Substitutions in a nanobody against an XRE family transcriptional regulator

The target is a DNA-binding XRE family transcriptional regulator from Oscillospiraceae: MRGDRLADLRKDKGLTQQDLANELNISYHTISSYETNRSNPDDEMKIKIARIFDVTLDYLLGLIDEQVSFRRDNPVDLTEEGLIRAISEKHRELGEYMELLREVHKSKE

The starting nanobody, numbered sequentially: QVQLVESGGGLVQAGDSLTLSCAASGRGFSAYSMGWFRQHPGKEREFVASINSSDGRTYYADSVKGRFTISRDDVKNMVYLQMNSLKPEDTAVYYCAASLIAYGAVSESDFAYWGQGTQVTVSS

Predicted starting complex, target first:
């Protein structure tokens, strides 16, 4: 696991090593050893870390360089209510990308 | 570390409403997903409701959906459970819980911090 990425994710969320240690029910020395690559968490611990920071295991392991949300491909509820909700979410996501494009265009001016 | 204290429990009649509160102390409250669990006499603790830290999305057990509402106030470091149309089967000790899991925390094992509980008793 990329310990440097764990440290960055923890700091970005405003957490101390002790905060993360308490959540995982381990010592802060163990968190420090993960962040400096002196030890490696087991697979169950890696999954919990990924859920805490909303990132993929591929990012934590260094297989990709982009932080991608772990939850991006939720199963679609096939009831009418579920489909309406999924469509509304996709429209919201489109709006977010359009705003990002506006900001990129603005920075070129 | 987070400390959680529930309040607002008591004895009410079927059909009544009641609001439970959970006061969180410690830093970084907004980073925690929050939940409510309840324990009926002689049974395992069961999920009631949770609210994500990431996006504020809420989750409910089927038995309370439409009657209970979880909410949070990140300024006051408070979590609320509005309980409407209470039934005798809602009688339990209610626990507030906290987790750094960003979304979808609904299992007892997802939550690292727990309050001491508050008793809710609904009489017929």
């Amino acid at each position: 696991m990329r310990g440097d990425r764990l440290a960055d994710l923890r700091k970005d969320k405003g957490l101390t090593q002790q905060d993360l240690a308490n959540e995982l029910n381990i010592s802060y020395h163990t968190i420090s050893s993960y962040e400096t690559n002196r030890s490696n968490p087991d697979d169950e611990m890696k999954i919990k870390i990924a859920r805490i920071f909303d990132v993929t295991l591929d990012y934590l392991l260094g297989l990709i360089d982009e932080q991608v949300s772990f939850r991006r491909d939720n199963p679609v509820d096939l009831t009418e209510e579920g489909l309406i909700r999924a469509i509304s979410e996709k429209h919201r996501e489109l709006g977010e990308y359009m705003e990002l494009l506006r900001e990129v265009h603005k920075s070129k001016e | 570390q987070v400390q959680l204290v529930e309040s607002g429990g008591g004895l009410v009649q079927a059909g009544d409403s009641l609001t439970l509160s959970c006061a969180a102390s410690g830093r970084g409250f907004s980073a925690y997903s929050m939940g409510w669990f309840r324990q009926h006499p002689g049974k395992e603790r069961e999920f009631v409701a949770s609210i994500n830290s990431s996006d504020g999305r809420t989750y409910y057990a089927d038995s309370v959906k439409g009657r209970f509402t979880i909410s949070r106030d990140d300024v006051k470091n408070m979590v609320y459970l509005q309980m409407n149309s209470l039934k005798p089967e809602d009688t339990a000790v209610y626990y507030c819980a906290a987790s750094l899991i960003a979304y979808g925390a609904v299992s007892e094992s997802d939550f690292a911090y727990w309050g001491q509980g508050t008793q809710v008793t609904v009489s017929s």

All structures and binding outcomes here are computed predictions, not measurements.

1. The first mutant is p.Ala112Gly, in the binder's CDR3, where the alanine rests against target Glu23. Predicted binding drops relative to the starting design, which remains the baseline. The mutant has no reliable docked position. Glycine removes the contacting methyl group and may also loosen the loop.

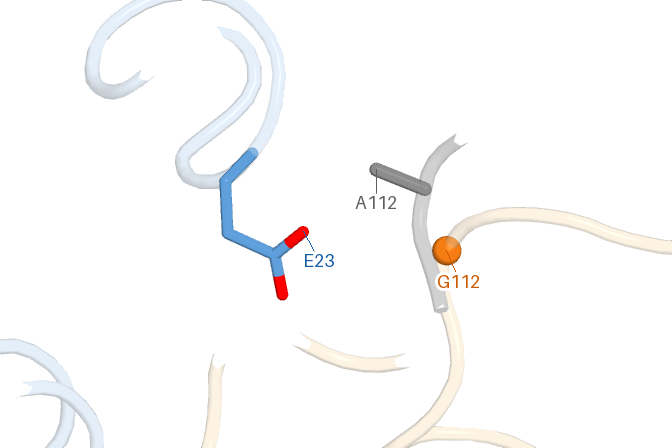
Binder p.Ala112Gly beside target Glu23, with the old side chain gray, the new one orange and target residues blue. Dashes in these pictures mark polar contacts in a single prediction; the description keeps to bonds found in a majority of the models.

2. In p.Ile101Thr, the CDR3 isoleucine being replaced lies against target Lys48 and Arg51. The substitution makes the nanobody a poorer predicted binder than the baseline, and its placement becomes uncertain. The long aliphatic stems of lysine and arginine probably suit a hydrophobic neighbor better than a smaller, polar threonine.

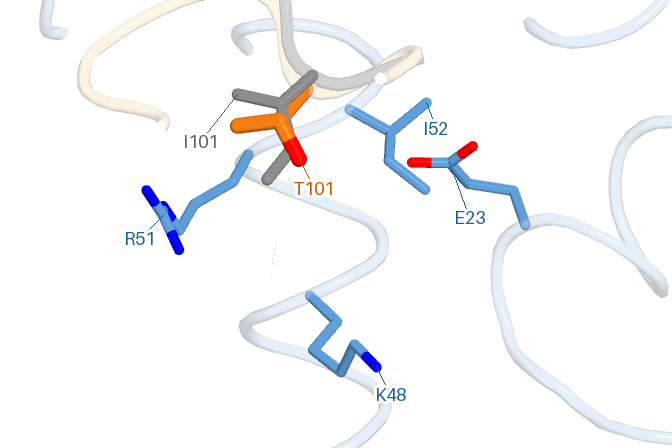
Binder p.Ile101Thr with target Glu23, Lys48, Arg51 and Ile52.

3. The substitution p.Gly28Gln changes a CDR1 glycine that has no consistent contact with the target. This mutant is expected to bind more tightly than the baseline, and it takes over that role. Gln28 settles against target Gly14. Having no side chain, that loop glycine leaves its backbone accessible, and the glutamine plausibly adds contact by covering it.

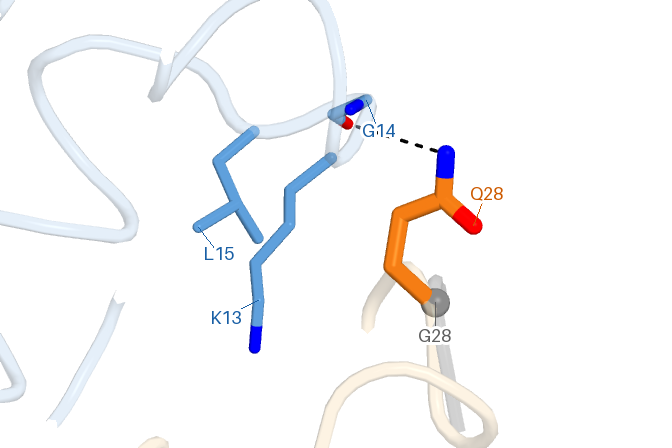
Binder p.Gly28Gln with target Lys13, Gly14 and Leu15.

4. Two CDR3 residues change in p.Leu100Ile/p.Tyr113Phe. Leu100 nestles among target Leu15, Glu23 and Ile52, with a backbone hydrogen bond to Glu23, while Tyr113 only grazes target Asp19, Asn22 and Glu23. Predicted binding is far weaker than the baseline's, and no dependable complex emerges. Isoleucine branches closer to the backbone and may fit the leucine's site badly, but this pair alone cannot assign the blame.

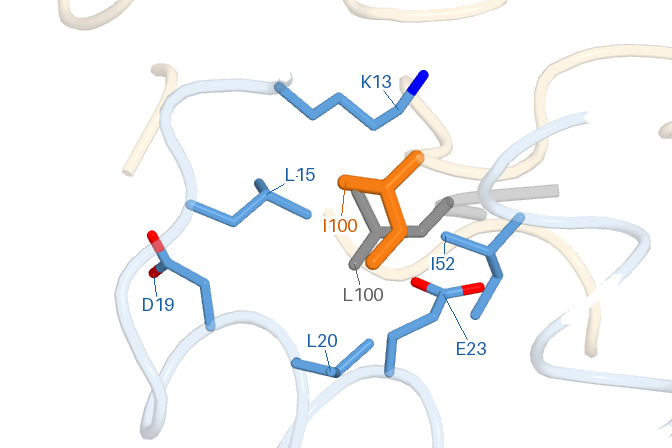
The binder's p.Leu100Ile substitution among target Leu15, Leu20, Glu23 and Ile52.

5. The mutant p.Leu100Tyr changes only that leucine, with its contacts to target Leu15, Glu23 and Ile52. The modelled complex is likely much looser than the baseline's, and the binder has no clear position on the target. A large ring with a polar tip is probably too much for a hydrophobic recess that accommodates leucine.

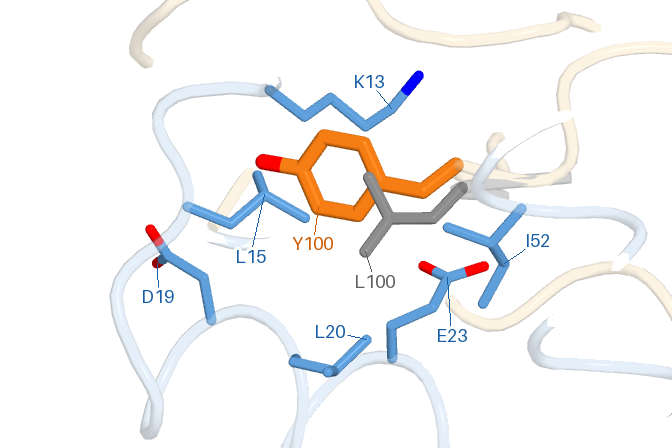
Binder p.Leu100Tyr among target Leu15, Leu20, Glu23 and Ile52.

6. In p.Ser54Val/p.Ala102Val, the binder's CDR2 serine brushes target Arg71, and its CDR3 alanine makes a backbone-to-backbone hydrogen bond with target Arg51. The prediction is weakened binding relative to the baseline. Val54 has no lasting contact, and Val102 only skims target Lys13, Arg51 and Ile52, without the hydrogen bond. Branching at 102 may hold the backbones apart, although either substitution could contribute.

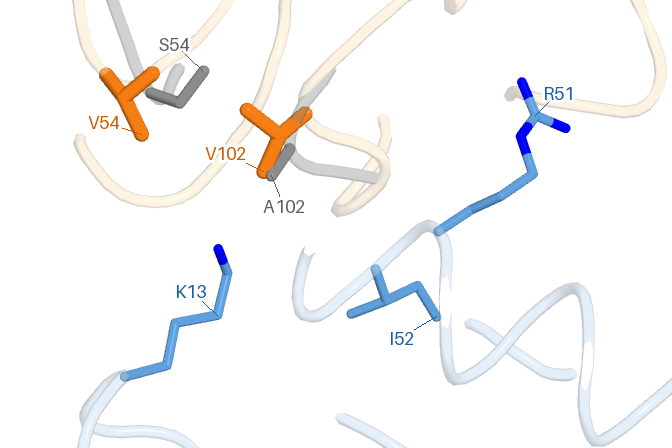
Binder p.Ser54Val/p.Ala102Val near target Lys13, Arg51 and Ile52, with the old binder overlaid on the new pose.

7. The pair p.Ser99Lys/p.Leu100Asn replaces both binder residues that hydrogen-bond to target Glu23, including the leucine that touches target Leu15 and Ile52. Computed binding falls sharply from the baseline, leaving no credible docking. Lysine might complement the glutamate's charge but could be too long here, and asparagine puts a polar amide in a hydrophobic site. Their effects cannot be separated.

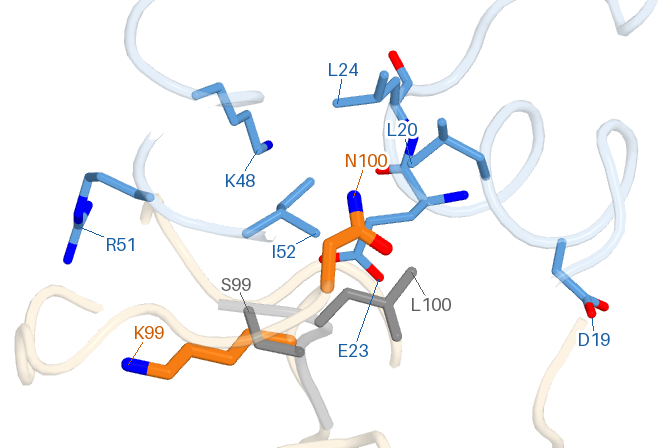
Binder p.Ser99Lys/p.Leu100Asn, overlaid on the earlier design's pose, near target Leu20, Glu23 and Ile52.

8. With p.Ser54Tyr, the serine that lightly touches target Arg71 changes on its own. This makes the nanobody a poorer predicted binder than the baseline. Tyr54 manages just a glancing contact with target Arg72. Such marginal contacts explain little, though both bulkier replacements at this position appear in less favored mutants.

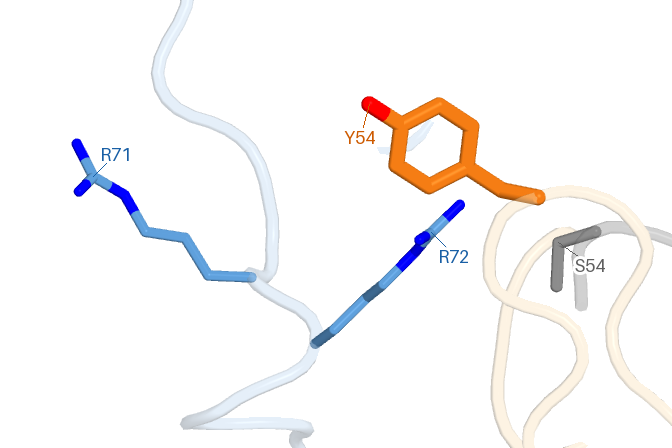
Binder p.Ser54Tyr with target Arg71 and Arg72.

9. The substitution p.Ala102Leu alters the alanine whose backbone pairs with that of target Arg51. One would expect this mutant to bind far more weakly than the baseline, and it finds no convincing placement. Together with the valine mutant, this suggests that the close backbone approach leaves little room for a larger side chain.

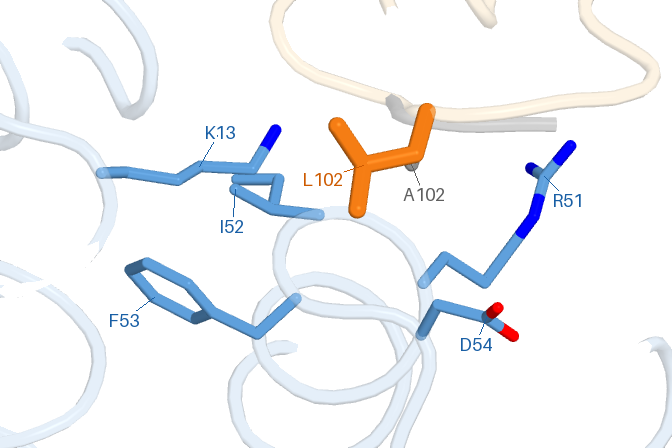
Binder p.Ala102Leu, overlaid on the earlier design's pose, near target Lys13, Arg51, Ile52 and Asp54.

10. Both substitutions in p.Ile101Val/p.Gly104Asp are in CDR3. In the current baseline, Ile101 leans on target Arg51 and Gly104 just reaches it. Predicted binding is about on par with the baseline, so neither is carried forward. Val101 keeps the Arg51 contact, while Asp104 grazes target Arg51 and Arg71 without forming a salt bridge. Valine resembles threonine in shape, so hydrophobicity may matter more than length at 101, unless the aspartate is masking a loss.

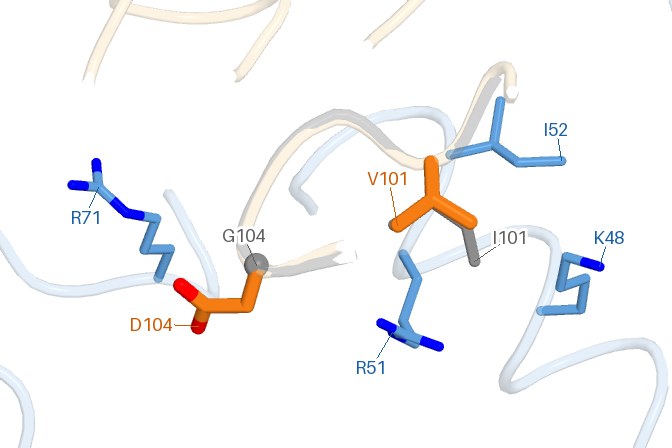
Binder p.Ile101Val/p.Gly104Asp with target Lys48, Arg51, Ile52 and Arg71.

11. In p.Ser99Asp, the original serine hydrogen-bonds to target Glu23. The complex is predicted to be much looser than the baseline's, with no well-defined arrangement. The likely reason is that a hydrogen-bond donor gives way to a negative charge right beside the target's own carboxylate.

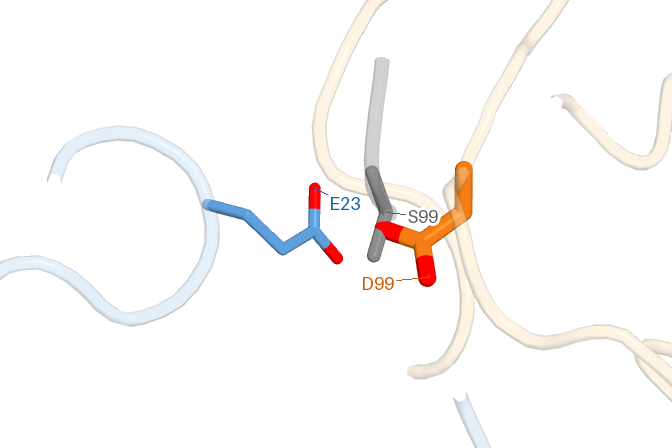
Binder p.Ser99Asp beside target Glu23.

12. The mutant p.Arg27Gly/p.Leu100Phe involves two loops. Arg27 in CDR1 forms a salt bridge with target Asp19 and a hydrogen bond to the backbone of target Gly14, while Leu100 sits against target Leu15, Glu23 and Ile52. The computed call is greatly weakened binding relative to the baseline, and the docking is unresolved. Glycine cannot make the arginine's bonds and phenylalanine may crowd the leucine's site, so either could be responsible.

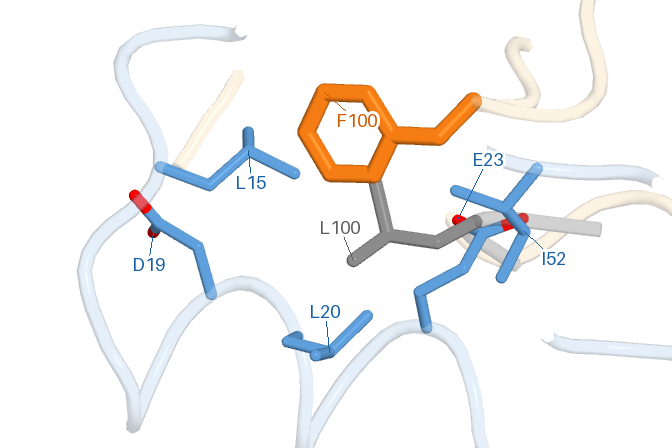
The binder's p.Leu100Phe substitution among target Leu15, Leu20, Glu23 and Ile52.

13. The substitution p.Arg27Lys keeps the positive charge on the residue that bonds to target Asp19 and Gly14. Predicted binding drops steeply from the baseline, and the model cannot place the binder with confidence. Charge alone appears insufficient. Arginine's longer reach and broad guanidinium group probably let it serve both partners at once.

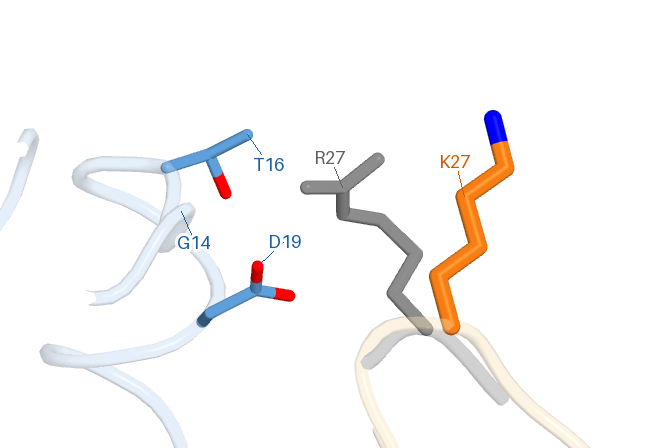
Binder p.Arg27Lys, overlaid on the earlier design's pose, with target Gly14, Thr16 and Asp19.

14. Taken alone, p.Tyr113Phe removes the hydroxyl from a ring that skims target Asp19, Asn22 and Glu23. It makes the nanobody a better predicted binder and joins Gln28 in the baseline. Phe113 lies firmly against Asn22 and Glu23, perhaps because the ring can settle closer on this helix without a hydroxyl to accommodate. The result also points to p.Leu100Ile as the problem in mutant 4.

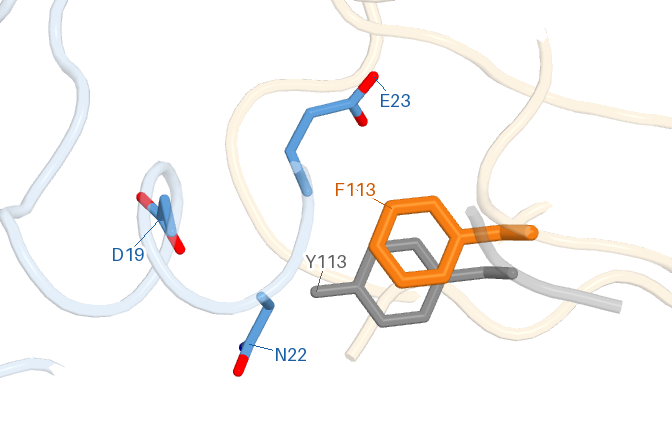
Binder p.Tyr113Phe with target Asp19, Asn22 and Glu23.

15. In p.Phe113Ile, an aliphatic side chain replaces the ring resting on target Asn22 and Glu23. This mutant is expected to bind much more weakly than the baseline. Ile113 keeps no steady hold on the target. Hydrophobicity by itself seems inadequate here, with the ring's reach and flat face likely providing the contact.

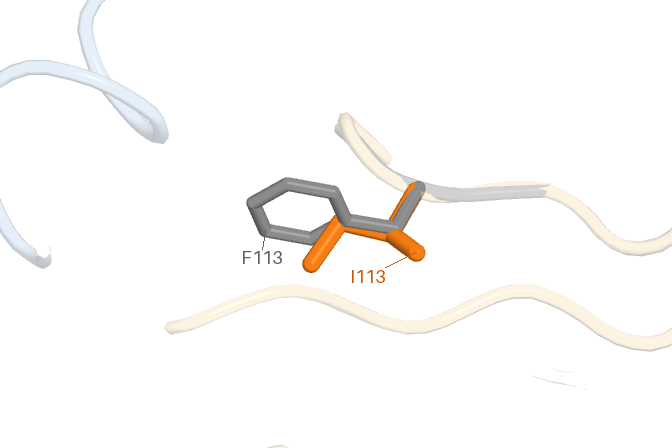
Binder p.Phe113Ile, with the old binder overlaid on the new pose and no target residue near enough to draw.

16. The pair p.Asn52Asp/p.Ser99Thr changes a CDR2 asparagine with no regular target contact and the serine bonded to target Glu23. Predicted binding is stronger than the baseline's, and both substitutions are carried forward. Thr99 retains the hydrogen bond, while the binder's Asp52 lightly touches target Arg71. Threonine may steady the loop while keeping a hydroxyl, and aspartate may benefit from the nearby positive charge, but neither can be credited separately.

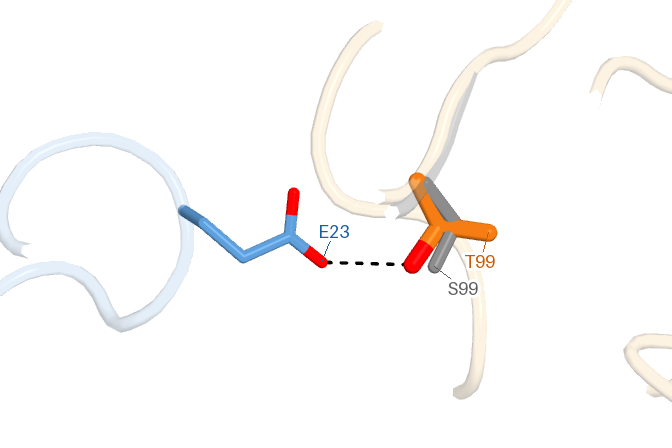
The binder's p.Ser99Thr substitution beside target Glu23.

17. With p.Gln28Tyr, an aromatic ring replaces the glutamine lying against target Gly14. The modelled complex is likely looser than the baseline's, so glutamine stays. Tyr28 also rests on Gly14, which means the contacts do not explain the difference.

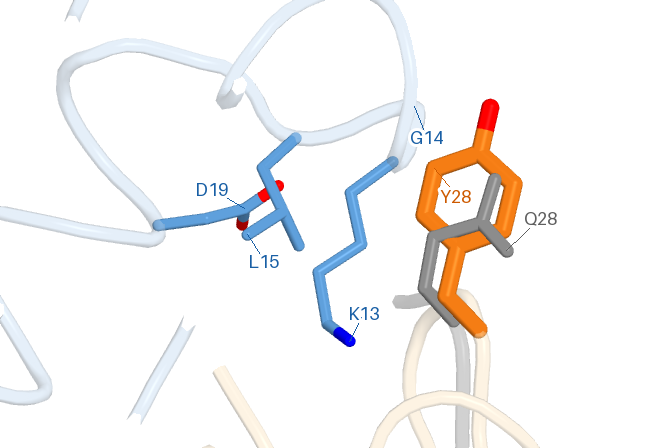
Binder p.Gln28Tyr with target Lys13, Gly14, Leu15 and Asp19.

The best design overall is mutant 16, which carries p.Gly28Gln/p.Asn52Asp/p.Ser99Thr/p.Tyr113Phe. It has a confidently modelled interface and is predicted to bind far better than the starting nanobody.

Its sequence is: QVQLVESGGGLVQAGDSLTLSCAASGRQFSAYSMGWFRQHPGKEREFVASIDSSDGRTYYADSVKGRFTISRDDVKNMVYLQMNSLKPEDTAVYYCAATLIAYGAVSESDFAFWGQGTQVTVSS

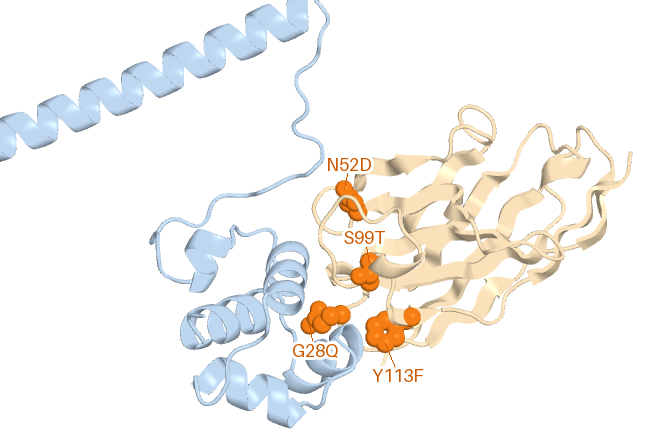
The whole final complex, with the target pale blue, the binder pale orange and side chains that differ from the start as orange spheres.

The predictions favor a binder that grips this target mainly through a closely fitted CDR3. They favor leucine at 100, set among target Leu15, Leu20, Glu23 and Ile52. Around target Glu23, they favor a small hydroxyl side chain at 99, alanine at 112 and phenylalanine at 113. Against target Arg51, they favor an aliphatic residue at 101 and alanine at 102, which allows the backbone hydrogen bond. In CDR1, arginine at 27 is preferred for target Asp19 and Gly14, with glutamine beside it at 28.

Other modelled contacts were never varied, so their importance is untested. Binder Tyr103 lies against target Asp54, Phe70 and Arg71 and hydrogen-bonds to the backbone of the last two. Binder Asp110 and Asp55 form salt bridges with target Arg51 and Arg71, respectively, and binder Gln1 hydrogen-bonds to target Asn22. Binder Arg57 sits near the like charge of target Arg71, while the newly introduced Asp52 offers an opposite one.

On the binder, the predictions argue against charge at 99, any of the tested replacements for Leu100, a polar residue at 101, added bulk at 54 or 102, glycine at 112, tyrosine at 28, and giving up either the guanidinium at 27 or the ring at 113.